The target is stage V sporulation protein G from Clostridia: MATLDIRITSMYPPGSQGGTRAYASATIDGCFAVRGIKVVEGGKDGLFVSMPSRKNQDGYKEVCFPVTAEFREQLYSGVLNAYHQALTMAQAPAAPQQAAPEQEATGQQMAGM

The starting binder is an antibody Fv: VH: QVQLQESGPGLVKPSETLSLTCTVSGFSIRYHGWHWVRQAPGKGLEWLGVIYGYGKSGYNTPFTSRLTISVDTSKNQFSLKLSSVTAADTAVYYCARLGFFPFDHWGQGTLVTVSS VL: EIVLTQSPDFQSVTPKEKVTITCRASQSVIYLFHWYQQKPDQSPKLLIKHITQRESGIPSRFSGSGSGTDFTLTINSLEAEDAATYYCQQYSYPSSTFGQGTKLEIK

In silico complex, binder last:
Amino acid sequence: MATLDIRITSMYPPGSQGGTRAYASATIDGCFAVRGIKVVEGGKDGLFVSMPSRKNQDGYKEVCFPVTAEFREQLYSGVLNAYHQALTMAQAPAAPQQAAPEQEATGQQMAGM
Amino acid sequence: QVQLQESGPGLVKPSETLSLTCTVSGFSIRYHGWHWVRQAPGKGLEWLGVIYGYGKSGYNTPFTSRLTISVDTSKNQFSLKLSSVTAADTAVYYCARLGFFPFDHWGQGTLVTVSS
Amino acid sequence: EIVLTQSPDFQSVTPKEKVTITCRASQSVIYLFHWYQQKPDQSPKLLIKHITQRESGIPSRFSGSGSGTDFTLTINSLEAEDAATYYCQQYSYPSSTFGQGTKLEIK
Repeated sequence: MATLDIRITSMYPPGSQGGTRAYASATIDGCFAVRGIKVVEGGKDGLFVSMPSRKNQDGYKEVCFPVTAEFREQLYSGVLNAYHQALTMAQAPAAPQQAAPEQEATGQQMAGM
Repeated sequence: QVQLQESGPGLVKPSETLSLTCTVSGFSIRYHGWHWVRQAPGKGLEWLGVIYGYGKSGYNTPFTSRLTISVDTSKNQFSLKLSSVTAADTAVYYCARLGFFPFDHWGQGTLVTVSS
Repeated sequence: EIVLTQSPDFQSVTPKEKVTITCRASQSVIYLFHWYQQKPDQSPKLLIKHITQRESGIPSRFSGSGSGTDFTLTINSLEAEDAATYYCQQYSYPSSTFGQGTKLEIK
């Protein structure tokens, strides 16, 4: 069982990047990094994971991918969980805003006396 | 269309080994994880373990000393052996495929009774 | 190990009623959470995958919701054929666990 560090690097509103909902990176066993992993809309079957690809004369080909079902399940479940956790955090209600006052301009910015 | 079918003896004597085989048709066993789940009469579903097409397996903790799951890719089959059975191992045994993370295909189940 | 605890264990229900079944996880479950229906003498049948997504062929009266540790299966306007036992399940690579089941019977 590999050690995975998975991070969501960008997220997109539905439809704004075709079917792509997010990009992720994975660092495997602290020593090998994969960038450009996608979370993609799979139509009626929900989301799926697409590994980095390169276009050649025969279309797009994945340049790296899990070769065992075991690692595929570990990596893809990790990516989907990371995505949904990130999505849930982005959709949480904002805390009541309490910031030190910005340099909020009133119609008068005179130094008080 | 993926189909799974359990086979094996329906009666096993206490202290002996329960042995079952799941035959998969319509899909290569080299892909996905292949699982065993059992259900004692009147009870809930209990996950037993998984095997992958390259022979890597994982077991539910209570069964690690008694359970062996194996795969025969040439026959497109995977098998369960549970040693030292007692009446508590009487159950319907299901084989199942893990799809994109739910169990999306199940066998019909086979009742195995542990009795003298 | 993630323990799933369903509530109720048993419920006697009247057709056309709304039925709610809950599943509580002993630790957070993020996305890989599913519901199954099992009728007497049959194999379990996948009902809802990934918390909210109905499997193909499942009537729209079934819906799933929840996050974190609390998940719910809802049957809007129960039909007689919905009398069955329902199980929640979570996947945490490489293992799975099931809830203990909720049996629905028709009054």

The site is mainly a helical stretch of the target, from Ala69 to Gln85, with acidic Glu70 and Glu73 near one end and nonpolar surface around Tyr76 and Leu80. Nearby loops and a strand add Thr68, Asp45 and Phe48. Binder residues are marked VH or VL, and numbering is sequential along each chain, following no antibody scheme. Every structure and outcome here is a computed prediction, not a laboratory measurement.

## Step 1: VL Tyr31

Predicted binding holds with VL tyrosine 31 changed to valine. The tyrosine rests against target Leu80 and His84, and valine keeps those contacts while also meeting Asn81. A ring seems unnecessary here, but the starting design remains the running best.

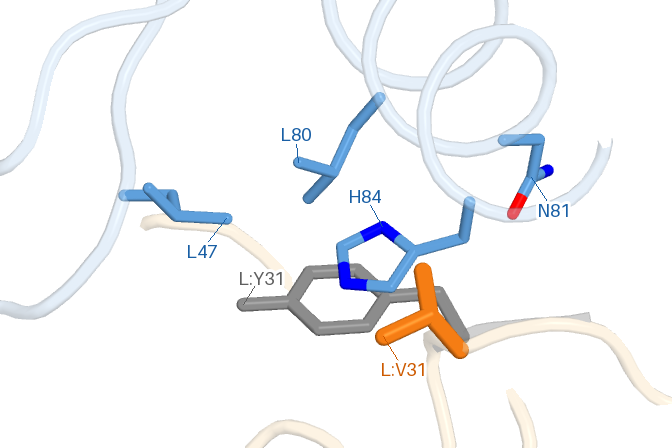
VL tyrosine 31 (gray) to valine (orange), with target Leu47, Leu80, Asn81 and His84 in blue. Here and below, any dashes link polar atoms that lie close in one sampled model; only those that persist from model to model count as bonds in the text.

## Step 2: VH Lys56

For the binder carrying VH lysine 56 to histidine, modelled association is strongly disfavored relative to the running best. Lysine lies against target Glu70 and forms a salt bridge with it, whereas the variant cannot be placed reliably. Histidine, shorter and mostly neutral, is probably a poor partner for that carboxylate.

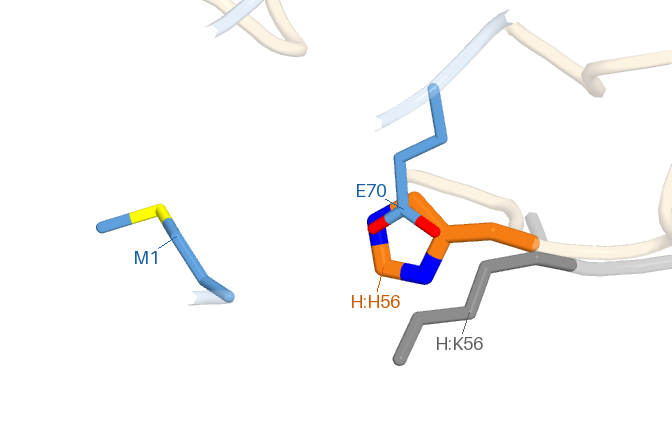
VH lysine 56 to histidine, overlaid on the earlier pose, with target Met1 and Glu70.

## Step 3: VH Tyr31

With VH tyrosine 31 changed to aspartate, predicted engagement of the target intensifies greatly. The tyrosine only grazes target Ala69, while aspartate forms a salt bridge with Arg72. Trading an underused ring for a polar partner to the arginine plausibly explains the gain. This variant becomes the running best.

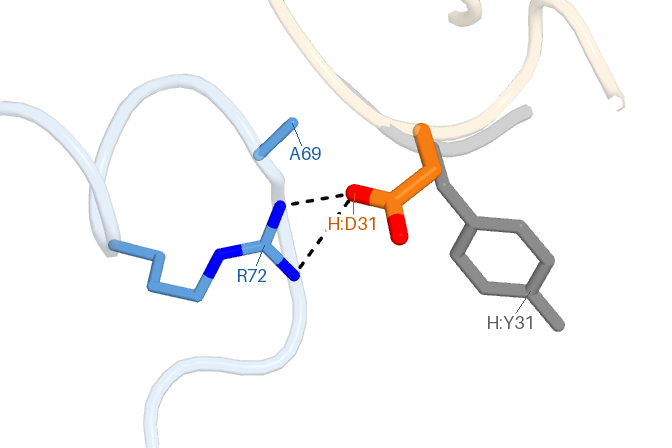
VH tyrosine 31 to aspartate, with target Ala69 and Arg72.

## Step 4: VH Phe101

Once VH phenylalanine 101 is changed to asparagine, the binder is expected to grip far more loosely than the running best. The ring lies along target Glu73, Tyr76, Ser77 and Leu80, and with asparagine no dependable pose emerges. A small amide likely cannot cover this broad patch of helix.

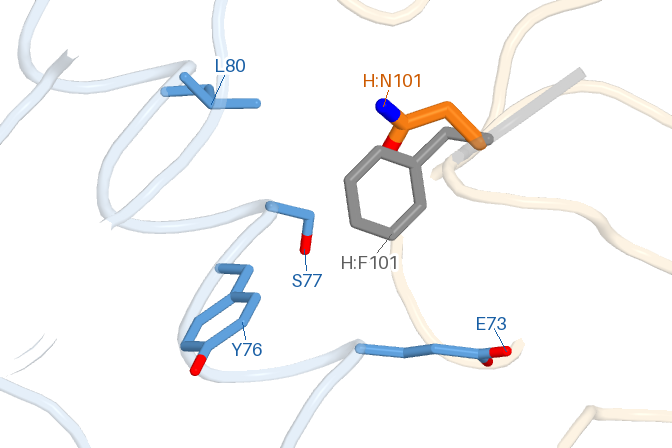
VH phenylalanine 101 to asparagine, with target Glu73, Tyr76, Ser77 and Leu80.

## Step 5: VH Leu98

Editing VH leucine 98 to serine severely compromises predicted affinity. Leucine merely brushes target Glu73, yet the variant's placement becomes uncertain. That light contact does not explain the loss; perhaps leucine supports the loop carrying VH Phe100 and Phe101.

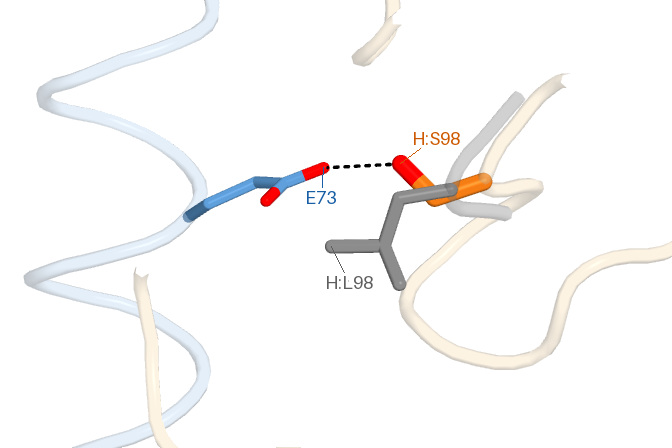
VH leucine 98 to serine, with target Glu73.

## Step 6: VL Ile30

With VL isoleucine 30 changed to glycine, computed affinity holds steady. Isoleucine sits against target Asn81, His84 and Gln85, while glycine only skims Asn81 and His84. New contacts may compensate: VL Tyr31 meets target Leu47 and makes a backbone hydrogen bond to Asn81, and VL Gln53 bonds to the backbone of target Gly46. The edit is not carried forward.

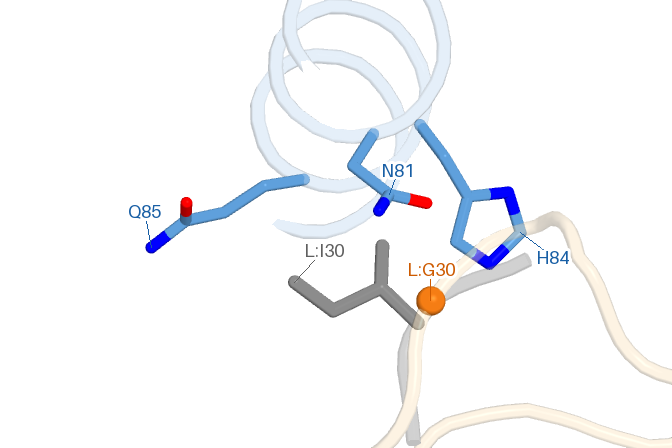
VL isoleucine 30 to glycine, with target Asn81, His84 and Gln85.

## Step 7: VL Tyr93

Predicted binding improves with VL tyrosine 93 changed to phenylalanine. Both rings contact target Met1, Glu70, Glu73 and Gln74, but the hydrogen bond to Glu70 disappears. That bond may not repay the cost of stripping water from the hydroxyl. The edit joins the running best.

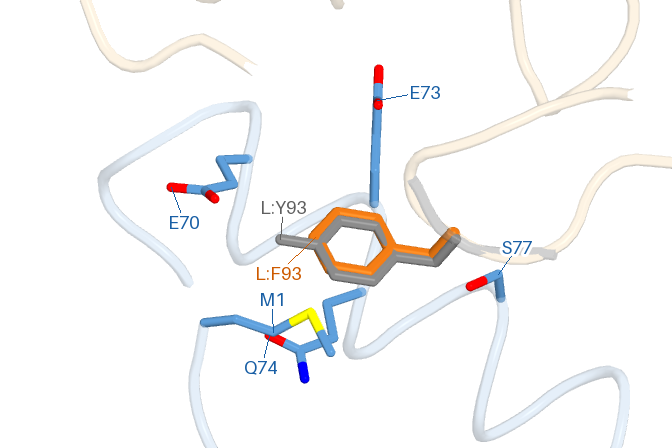
VL tyrosine 93 to phenylalanine, with target Met1, Glu70, Glu73 and Gln74.

## Step 8: VL Leu32

For the binder carrying VL leucine 32 to glutamine, computed association is disfavored relative to the running best. Leucine presses on target Ser77, whereas glutamine only grazes Ser77, Leu80 and Asn81. VH Phe101 also loses target Leu80, suggesting that the polar replacement loosens neighboring packing.

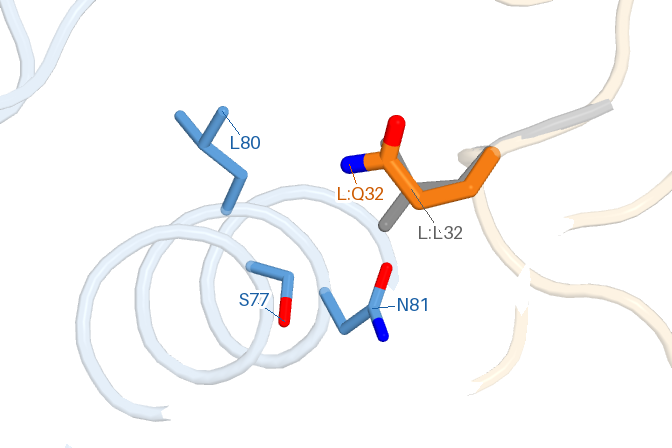
VL leucine 32 to glutamine, with target Ser77, Leu80 and Asn81.

## Step 9: VL Tyr31

With VL tyrosine 31 changed to tryptophan, modelled engagement wanes sharply. Tyrosine's fit against target Leu80 and His84 gives way to an uncertain pose. Since valine is tolerated here, the likely trouble is the bulk of the indole ring.

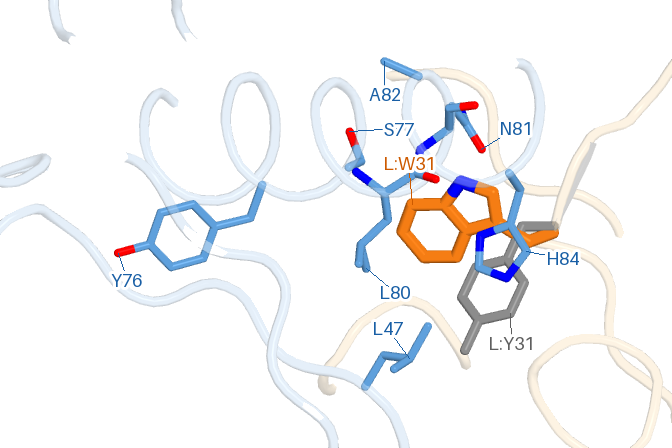
VL tyrosine 31 to tryptophan, overlaid on the earlier pose, with target Leu47, Leu80, Asn81 and His84.

## Step 10: VL Leu32

Once VL leucine 32 is changed to tyrosine, the predicted grip is far looser than that of the running best. Tyrosine keeps target Ser77 and adds Asn81, but VH Phe100 loses target Phe48, Tyr76 and Leu80. The larger side chain appears to gain local contact at the expense of the other chain's packing.

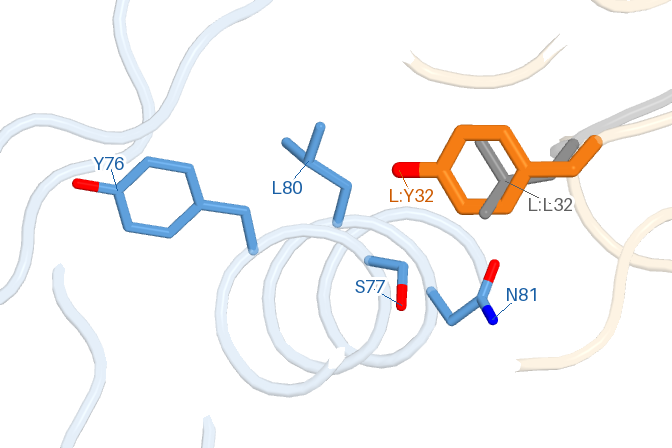
VL leucine 32 to tyrosine, with target Tyr76, Ser77, Leu80 and Asn81.

## Step 11: VH Phe101

Editing VH phenylalanine 101 to arginine greatly compromises computed affinity. Arginine abandons the ring's contacts along the helix for a salt bridge with target Asp45. Meanwhile, the salt bridge from VH Asp31 to target Arg72 gives way to a backbone hydrogen bond. The new charge pair seems a poor substitute for nonpolar packing.

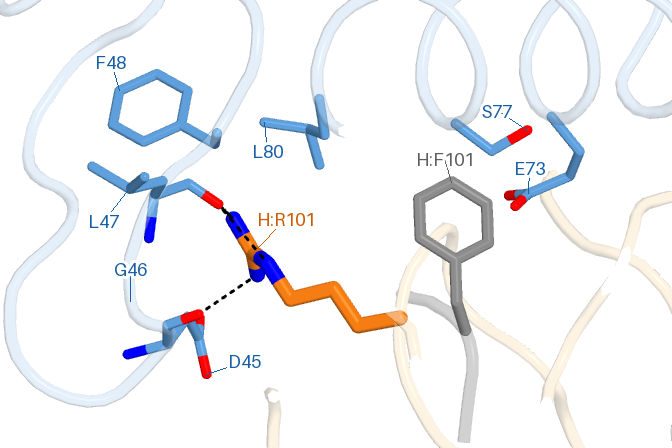
VH phenylalanine 101 to arginine, with target Asp45, Glu73, Ser77 and Leu80.

## Step 12: VH Tyr52

With VH tyrosine 52 changed to valine, predicted affinity falls steeply. Tyrosine covers target Ala69, Glu70 and Glu73 and hydrogen bonds to Glu73; the variant has no trustworthy pose. Valine probably lacks the reach, and its side chain cannot supply the bond.

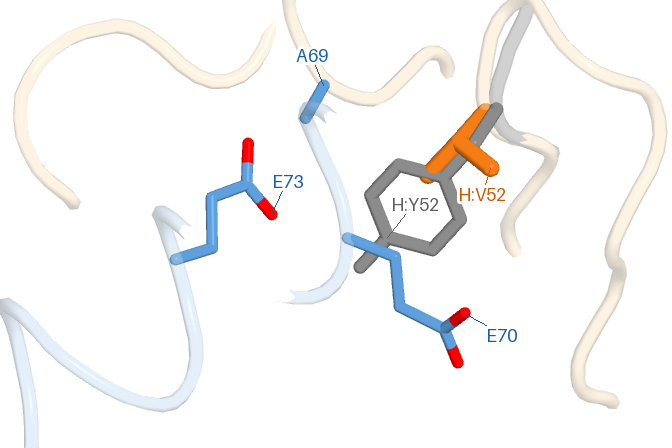
VH tyrosine 52 to valine, overlaid on the earlier pose, with target Ala69, Glu70 and Glu73.

## Step 13: VH Tyr54

Modelled binding improves with VH tyrosine 54 changed to threonine. In the running best, tyrosine makes only glancing contact with target Thr68, whereas threonine settles against it. A compact side chain may suit this loop better, even though VH Phe100 loses target Tyr76. The edit is carried forward.

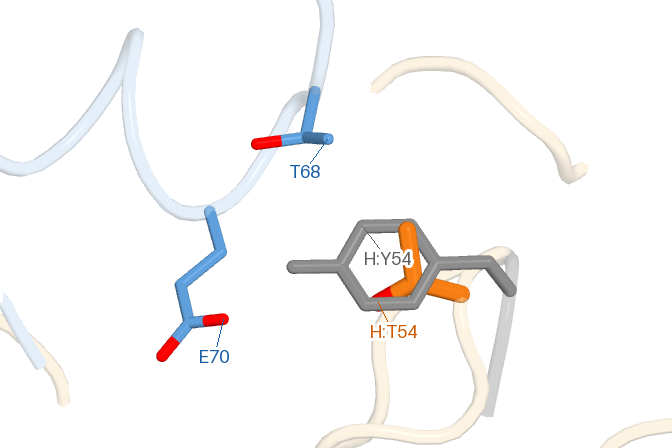
VH tyrosine 54 to threonine, with target Thr68 and Glu70.

## Step 14: VL Phe93

For the binder carrying VL phenylalanine 93 to asparagine, predicted association is on par with the running best. Asparagine keeps target Gln74 but gives up Met1, Glu70 and Glu73. In possible compensation, VL Pro94 picks up target Met1 and VH Phe100 regains target Tyr76. Phenylalanine stays.

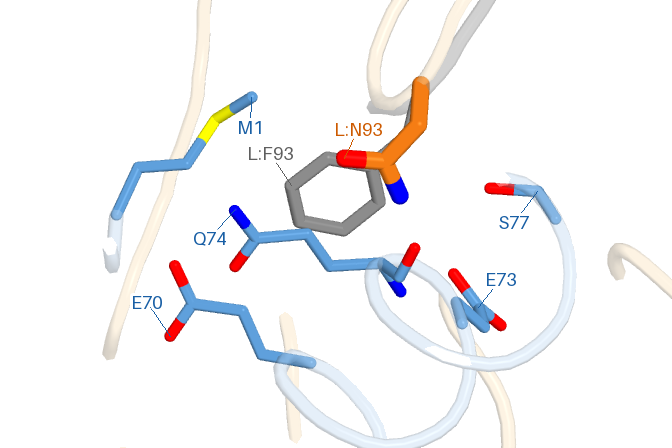
VL phenylalanine 93 to asparagine, with target Met1, Glu70, Glu73 and Gln74.

## Step 15: VH Tyr52

With VH tyrosine 52 changed to asparagine, computed engagement wanes drastically. The ring's packing and its hydrogen bond to target Glu73 give way to an unreliable placement. Together with valine, this suggests that a short side chain falls short here whether polar or nonpolar.

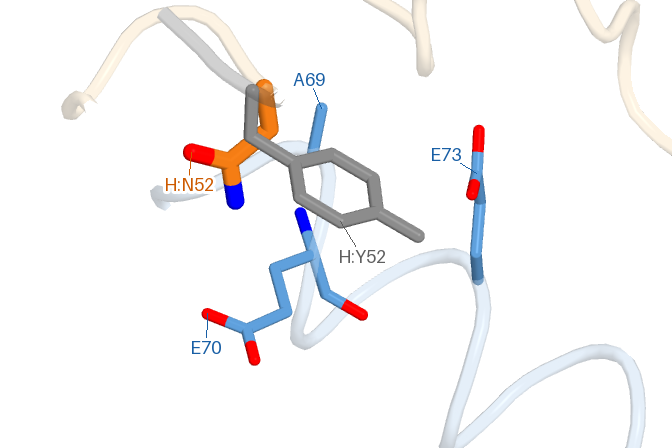
VH tyrosine 52 to asparagine, overlaid on the earlier pose, with target Ala69, Glu70 and Glu73.

## Step 16: VH Asp31

Once VH aspartate 31 is changed to threonine, the binder is expected to grip about as tightly as the running best. A backbone hydrogen bond to target Arg72 replaces the salt bridge, so the gain in step 3 may not depend on charge. Aspartate is retained.

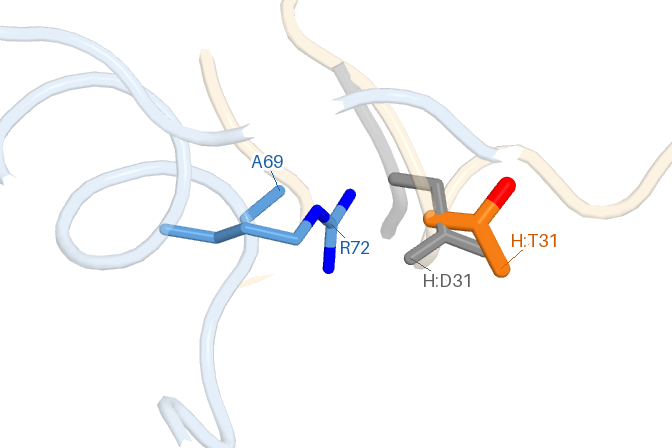
VH aspartate 31 to threonine, with target Ala69 and Arg72.

## Step 17: VH Phe101

Editing VH phenylalanine 101 to methionine compromises predicted affinity. Methionine keeps target Tyr76 and Ser77 but loses Glu73 and Leu80, and VH Phe100 loses target Asp45. The penalty is milder than with asparagine or arginine, suggesting that nonpolar character helps and a broad ring helps more.

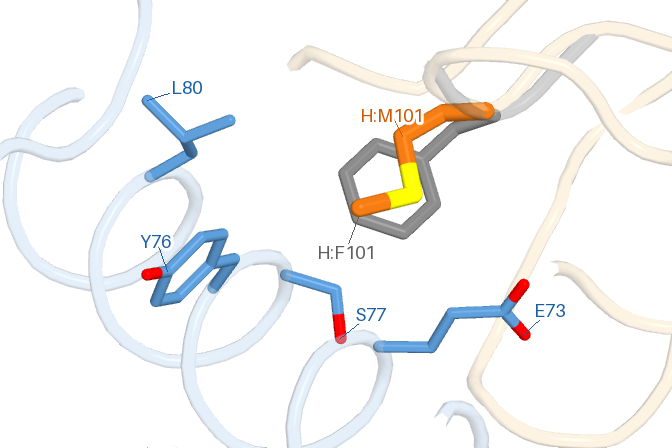
VH phenylalanine 101 to methionine, with target Glu73, Tyr76, Ser77 and Leu80.

## Step 18: VH Asp31

With VH aspartate 31 changed to asparagine, modelled affinity holds steady. Like threonine, asparagine exchanges the salt bridge for a backbone hydrogen bond to target Arg72. A small polar residue seems sufficient, and the running best is unchanged.

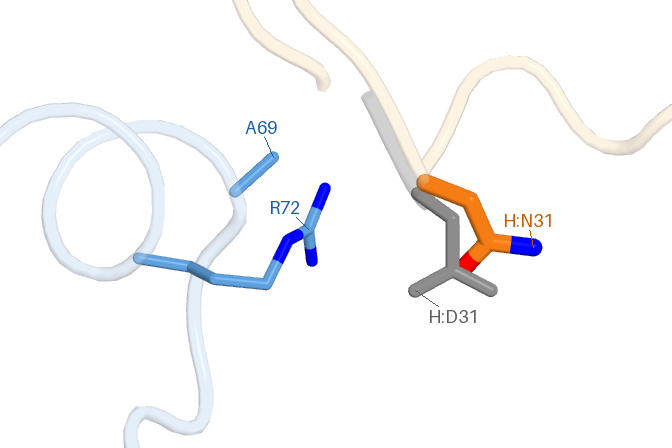
VH aspartate 31 to asparagine, with target Ala69 and Arg72.

## What the predictions favor

The best design overall is the variant from step 13: VH: QVQLQESGPGLVKPSETLSLTCTVSGFSIRDHGWHWVRQAPGKGLEWLGVIYGTGKSGYNTPFTSRLTISVDTSKNQFSLKLSSVTAADTAVYYCARLGFFPFDHWGQGTLVTVSS VL: EIVLTQSPDFQSVTPKEKVTITCRASQSVIYLFHWYQQKPDQSPKLLIKHITQRESGIPSRFSGSGSGTDFTLTINSLEAEDAATYYCQQYSFPSSTFGQGTKLEIK

It carries VH tyrosine 31 to aspartate, VL tyrosine 93 to phenylalanine and VH tyrosine 54 to threonine. It is predicted to bind far better than the start, with a confidently modelled interface.

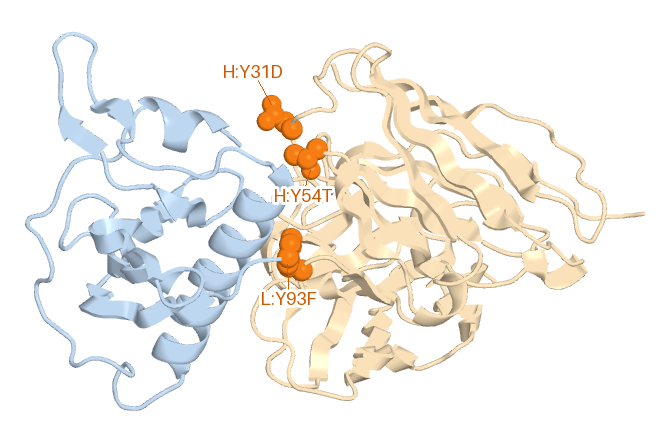
The final complex, with the target pale blue, the binder pale orange and side chains that differ from the start as orange spheres.

At the heart of the interface, the predictions favor rings against the target helix: VH Phe101 across Glu73, Tyr76, Ser77 and Leu80, with VH Phe100 alongside, and VH Tyr52 hydrogen bonding to target Glu73. They prefer lysine to histidine at VH 56, although in the final model it lies against target Glu70 without a salt bridge. Leucine is favored at VH 98 and VL 32, perhaps for supporting the central packing.

Elsewhere, they favor a small polar residue at VH 31 facing target Arg72, and compact threonine at VH 54 against target Thr68. VL 93 does as well with asparagine as with phenylalanine, VL 30 tolerates glycine, and VL 31 tolerates valine. They argue against shortening VH Tyr52, replacing the VH Phe101 ring, making either leucine polar, or adding bulk at VL 31 or VL 32.